User: Which surface does this 67-residue minibinder cover? Its target is the Dicer dsRNA-binding fold domain of Dicer-like protein 2 from Pyricularia oryzae.

Target: AKGHLEHFCRVVTRSQQYVDASPEYLVTTKTTAFVGGKPIPILGVTVLLPASLPPNLRQAHSSRDWISERNAKKDAALQAYKMLYEAGLINEHLLPIRESDFVD

Starting binder: SDDDEDREKAMIIIDAVRNLAKNGGNAKEKAKELLLFVEDLLDDLDDEEIRRKLRSAKKFLEKIIAA

Predicted complex (target, then binder):
């Protein structure tokens, strides 16, 4: 999902300007679990998408809390992908819908 | 690095599972919490020795939860 999301962001931004289109991942510690008296941070991630997208489609959040930062990022990317798919901006092969696909 | 932190977290959790087994106190709720952590790390880690230990911990926790 992360690689596909990155490709999508480059495609939708390329037609507009020179801005870096890569998704930005904001990792936060949601809570701290204590296991055997040792702290283990439990993480959530918000992925931020380029401003070329409508404002309501510029962020998504991991659906659960994760110990692994990598898994939290994968989860957030998947949620962003689902959001874009449901909005009709990605086809069922998880590829961006090109500008020509919007104009019949 | 993220890999070093994840390995450290894995060993903390593995030790907690071992202590749960040794002490005989089998709280299902603690086992459910630990199982979520074990499964999270199994999705991420590439270290096969640690992964093997996590798989053993997972099987043990599943037995406690099912009991």
């Amino acid at each position: 999902a992360k690689g596909h999301l990155e490709h999508f962001c480059r495609v939708v931004t390329r037609s507009q300007q020179y801005v870096d289109a890569s998704p930005e991942y904001l990792v936060t510690t949601k809570t701290t679990a204590f296991v055997g008296g040792k702290p283990i941070p439990i993480l959530g991630v918000t992925v931020l998408l380029p401003a070329s997208l409508p404002p309501n489609l510029r962020q998504a959040h991991s659906s659960r809390d994760w110990i692994s930062e990598r898994n939290a990022k994968k989860d957030a990317a998947l949620q962003a992908y689902k959001m874009l798919y449901e909005a009709g901006l990605i086809n069922e092969h998880l590829l961006p819908i090109r500008e020509s696909d919007f104009v019949d | 690095s993220d890999d070093d932190e994840d390995r450290e977290k894995a060993m903390i959790i593995i030790d907690a599972v071992r202590n749960l087994a040794k002490n005989g106190g089998n709280a299902k709720e603690k086992a459910k919490e630990l199982l979520l952590f074990v499964e999270d790390l199994l999705d991420d880690l590439d270290d096969e020795e640690i992964r093997r230990k996590l798989r053993s911990a997972k099987k043990f926790l599943e037995k406690i939860i099912a009991a």

Advisor: Its first two helices cover hydrophobic strand residues of the target (A33, V35, I40, I42), the loop from R64 to S68, and the helix that follows. Every structure and effect described here comes from a computer prediction, not a measurement.

User: The first trial makes D40G and L41W in binder helix 2. Both original residues touch target I67, and D40 also touches W66 and hydrogen-bonds to N71 and the loop backbone. Tell me if this compromises binding.

Advisor: Yes, predicted binding suffers, so the start remains the working design. No reliable pose emerges. Glycine may sacrifice the hydrogen bonds, or tryptophan may crowd the loop.

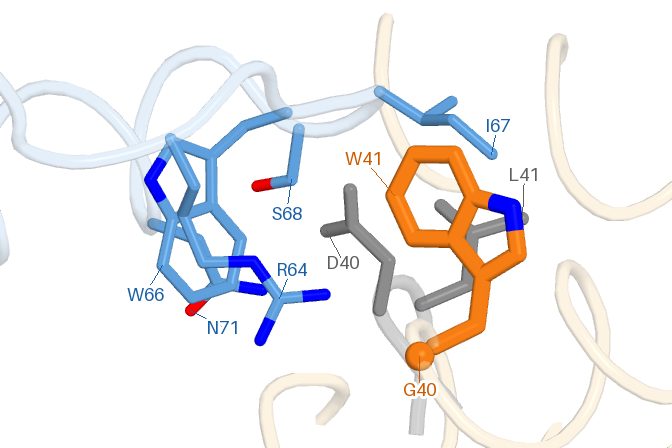
D40G and L41W near target W66, I67 and N71, with old side chains gray, new ones orange and target residues blue. The close-ups each come from a single predicted structure, whose polar contacts are dashed; the text goes by what most predictions agree on, which may be fewer bonds.

User: Binder D3 forms a salt bridge with target R70, L36 grazes target R64, and E39 has no steady contact. Is binding preserved, improved or reduced after D3Y, L36Y and E39D?

Advisor: Reduced, in the prediction, and the changes are dropped. The binder's placement is uncertain, so contacts cannot single out a cause.

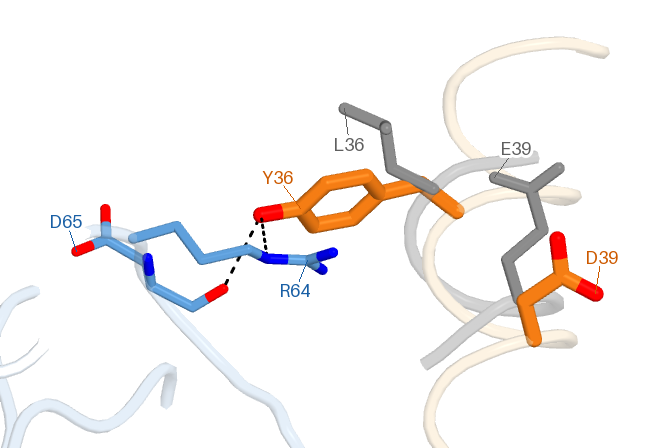
L36Y and E39D with target R64 and D65.

User: Binder K9 touches target I40 and I67 and bonds to the I67 backbone, while F37 rests against target A33, V35, I42 and I67. Is my colleague right that K9L with F37Y binds more poorly?

Advisor: No, predicted binding is comparable, though neither change is kept. L9 retains only target I40, and Y37 loses A33. A new salt bridge from binder D6 to target R70 may compensate.

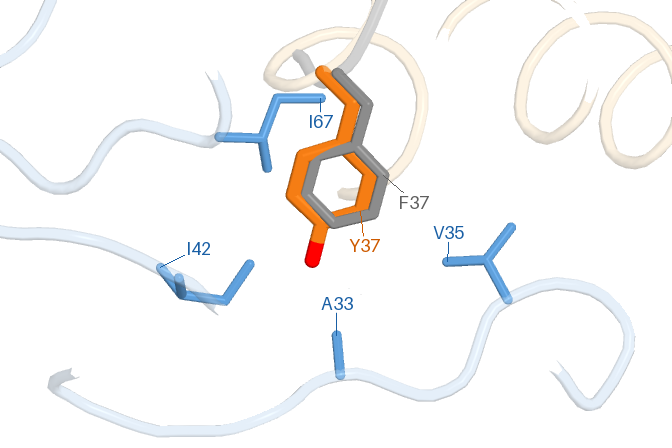
F37Y with target A33, V35, I42 and I67.

User: Tell me if L36Y, D44S and K59R compromise binding. L36 skims target R64, D44 bonds to target S68 and pairs with R70, and K59, in helix 3, has no steady contact.

Advisor: They strengthen predicted binding, and this becomes the working design. Y36 lies against target R64, hydrogen-bonding to it and to the D65 backbone. S44 makes only light contact, while binder D6 picks up target S68. Either rearrangement could be responsible.

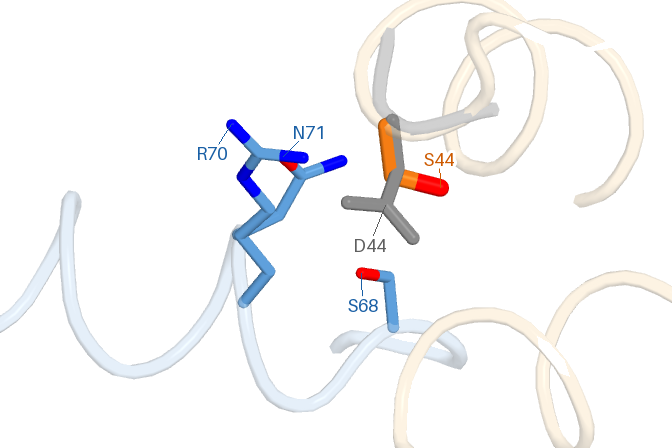
D44S with target S68, R70 and N71.

User: How does binding fare after D40E, S44D and K53R? D40 holds the target loop, S44 brushes target S68, R70 and N71, and K53 has no regular partner.

Advisor: Predicted binding falls, so all three are discarded. D44 regains the salt bridge to target R70 and E40 still bonds to the loop, but binder Y36 loses its R64 packing and D65 bond. The longer glutamate may shift the helix.

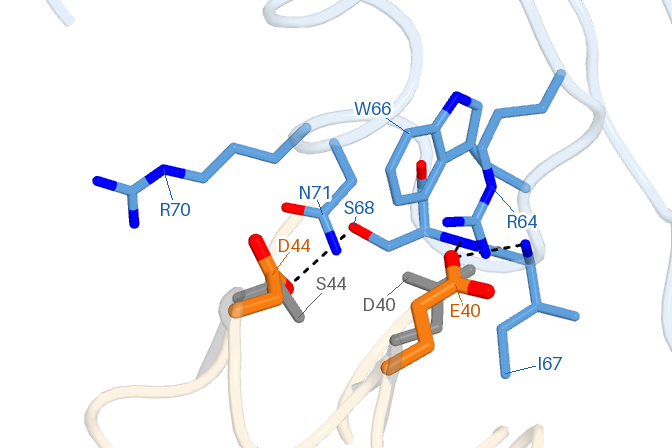
D40E and S44D with target W66, I67, S68 and R70.

User: My colleague expects weaker binding from A16W, D40L and S44Y. A16 just reaches target V35, D40 bonds to the loop, and S44 sits lightly beside it. Do you agree?

Advisor: Yes, predicted binding is far weaker, and the working design stays. No dependable pose is found. Leucine cannot make aspartate's side-chain hydrogen bonds, and the two large rings may not fit.

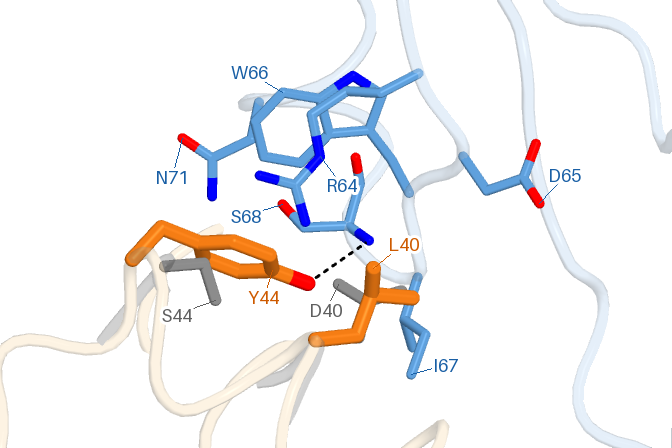
D40L and S44Y near target W66, I67 and N71, with the old binder laid onto the new pose.

User: Tell me if F37V with D40Y compromises binding. F37 covers the target's hydrophobic patch, and D40 bonds to its loop.

Advisor: Yes, severely in the prediction, so neither is kept. The pose is unresolved, but valine plausibly underfills the patch while tyrosine crowds the loop.

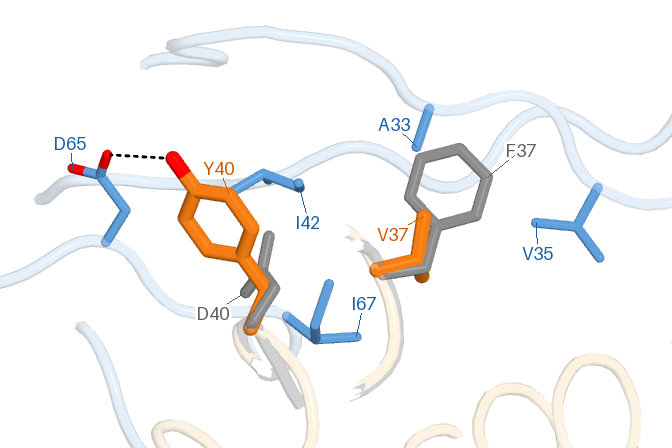
F37V and D40Y near target V35, I42 and I67, with the old binder laid onto the new pose.

User: Does D40E alone preserve, improve or reduce binding? The aspartate bonds to target N71 and the I67 and S68 backbone.

Advisor: It reduces predicted binding, so D40 stays. E40 keeps the loop bonds and adds a salt bridge to target R64, yet binder Y36 loses target D65, and F37 loses target A33 and V35. With charge unchanged, the extra length probably unsettles these neighbors.

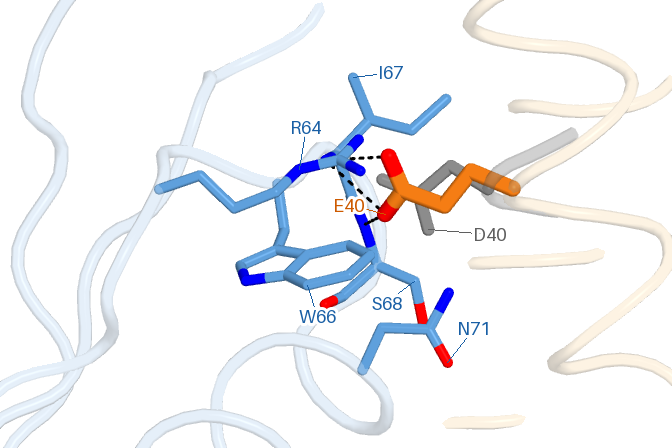
D40E with target R64, I67, S68 and N71.

User: F37M, D40H and D43N replace the ring on the target's hydrophobic patch, the loop-binding aspartate and a faint contact with target N71. Is binding poorer, as my colleague thinks?

Advisor: Yes, as modelled, and the changes are dropped. M37 loses target A33 and I42, H40 lacks the bond to the S68 backbone, and N43 has no steady partner. Thinner packing and lost hydrogen bonding may both contribute.

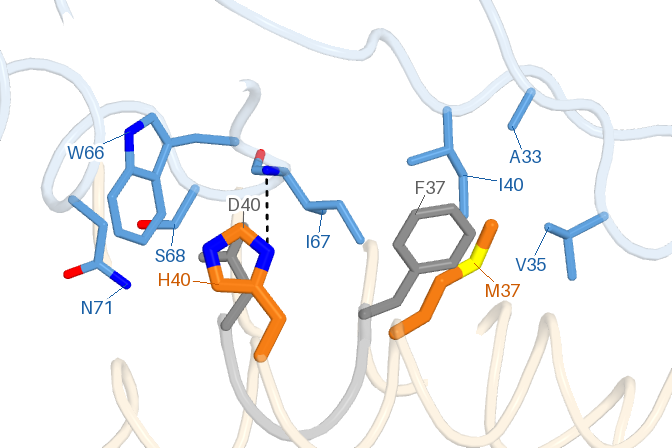
F37M and D40H with target V35, W66, I67 and S68.

User: Tell me if K9I compromises binding. This helix 1 lysine touches target I40 and I67 and bonds to the I67 backbone.

Advisor: Yes, predicted binding weakens, so K9 stays. Isoleucine keeps the packing but not the hydrogen bond, and binder D6 loses its bond to target S68. Those polar contacts may matter, although K9L was tolerated alongside F37Y, where D6 gained a salt bridge.

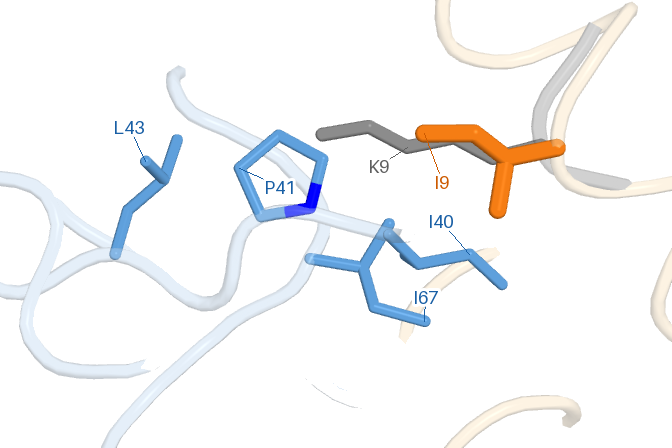
K9I with target I40 and I67.

User: With D40 bonded to the target loop and D43 grazing target N71, is binding preserved, improved or reduced by D40N and D43S?

Advisor: Reduced, by the prediction, and neither is retained. S43 bonds to target N71, but N40 loses the side-chain bonds to N71 and the S68 backbone. Even this similarly sized amide seems a poor substitute, perhaps because the site favors two acceptor oxygens.

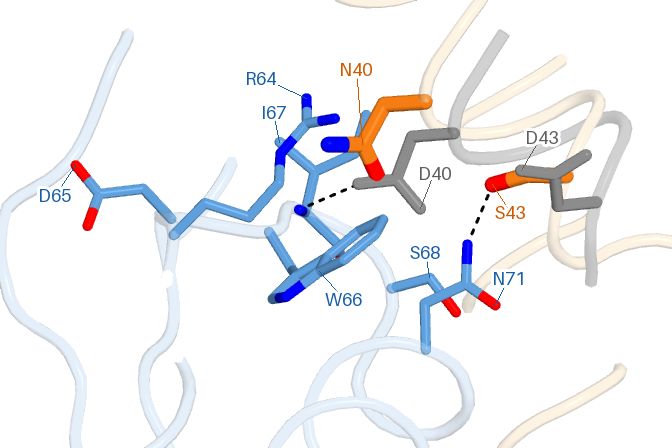
D40N and D43S with target W66, I67, S68 and N71.

User: Binder Y36 bonds to target R64 and the D65 backbone. My colleague thinks Y36S binds more poorly. What is your opinion?

Advisor: It is predicted to bind more strongly and becomes the working design. S36 hardly reaches R64, binder L34 settles against target V35, and binder K9 and I12 leave target I40. These contacts do not readily explain the gain.

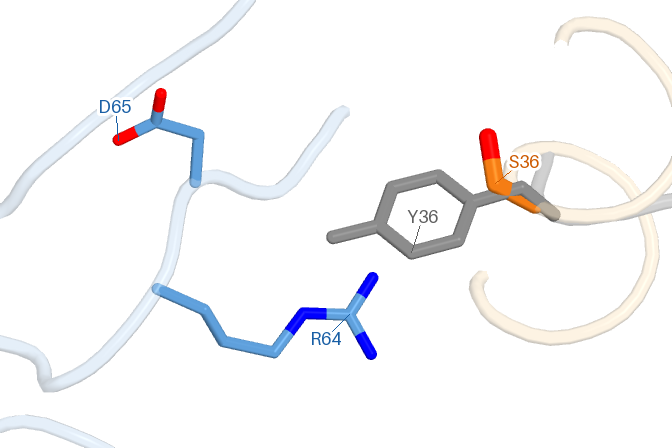
Y36S with target R64 and D65.

User: Tell me if S36Y with D43M compromises binding. S36 skims target R64, and D43 skims target W66 and N71.

Advisor: No, predicted binding strengthens, and both are carried forward. Y36 recovers its earlier contacts, and M43 lies against target W66. Only D43M separates this from the earlier working design with Y36, so methionine earns credit, probably because a nonpolar chain suits the tryptophan ring.

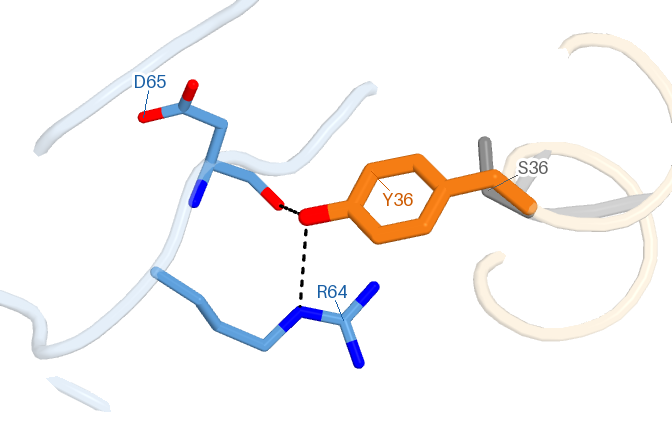
S36Y with target R64 and D65.

User: What happens to binding with D2H, L34F and M43F? D2 sits near the like-charged target E69, L34 grazes target V35, and M43 rests on target W66.

Advisor: Predicted binding is preserved, and the working design stands. H2 touches E69, F34 meets V35, and F43 covers W66 and N71. Easing the repulsion and adding bulk apparently bring no net benefit.

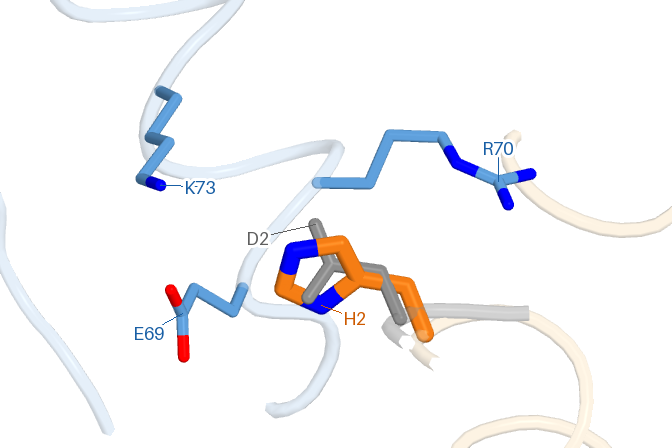
D2H with target E69, R70 and K73.

User: Binder R18, in helix 1, makes no lasting target contact. Does R18I weaken binding, as my colleague suspects?

Advisor: No, predicted binding is comparable, and R18 stays. Isoleucine has no steady contact either, which likely explains the indifference.

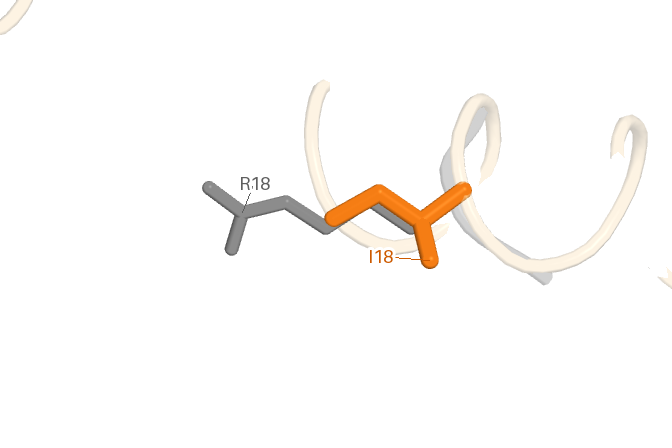
R18I, with no target residue close enough to draw.

User: Tell me if D3Y, R18I and S44N compromise binding. D3 pairs with target R70, R18 is off the interface, and S44 now bonds to target S68 and, through its own backbone, R70.

Advisor: Slightly, in the prediction, so they are not kept. Y3 lies against and hydrogen-bonds to R70, while N44 bonds to target N71 and K74. These and new salt bridges elsewhere may not quite replace the original contacts.

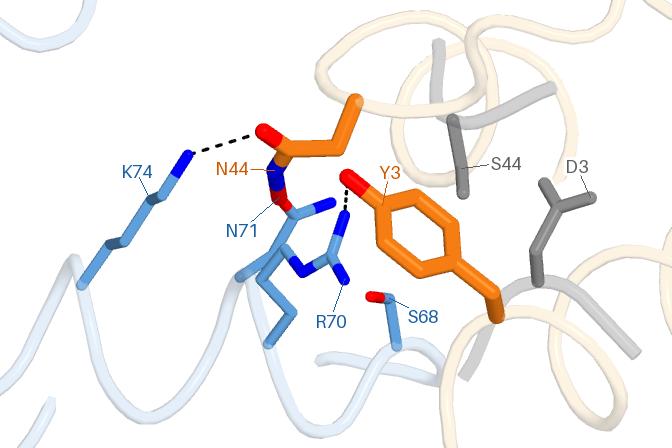
D3Y and S44N with target S68, R70, N71 and K74.

User: Which design comes out best, and what does this target want?

Advisor: The best carries L36Y, D43M, D44S and K59R, and is predicted to bind far better than the start, with a confidently modelled interface.

Final binder: SDDDEDREKAMIIIDAVRNLAKNGGNAKEKAKELLYFVEDLLMSLDDEEIRRKLRSAKRFLEKIIAA

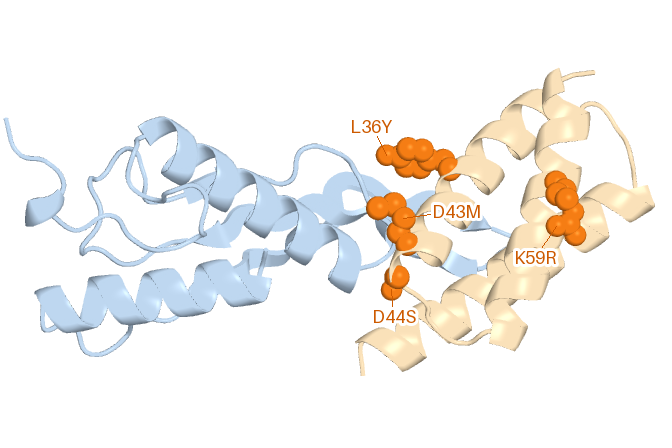
The final complex, with the target pale blue, the binder pale orange and side chains that differ from the start as orange spheres.

The predictions favor aspartate at binder position 40, hydrogen-bonded to the target's loop backbone and N71. Every variant replacing it fares worse, though only glutamate is tested alone. Around it they favor nonpolar cover: an aromatic ring at 37 on the strand patch, L41 on target I67, I12 and I13 on the strands, and methionine or perhaps phenylalanine at 43 on target W66.

At the edges, they favor lysine over isoleucine at binder position 9, and the best design has a small polar S44 and an acidic D3 facing target R70, neither tested alone. Position 36 need not be tyrosine, since serine does better in the only direct comparison. They argue against replacing D40 and, less certainly, against shrinking F37 or putting large rings at 16, 41 or 44. An added salt bridge is no assurance of better predicted binding, particularly when neighboring packing is lost.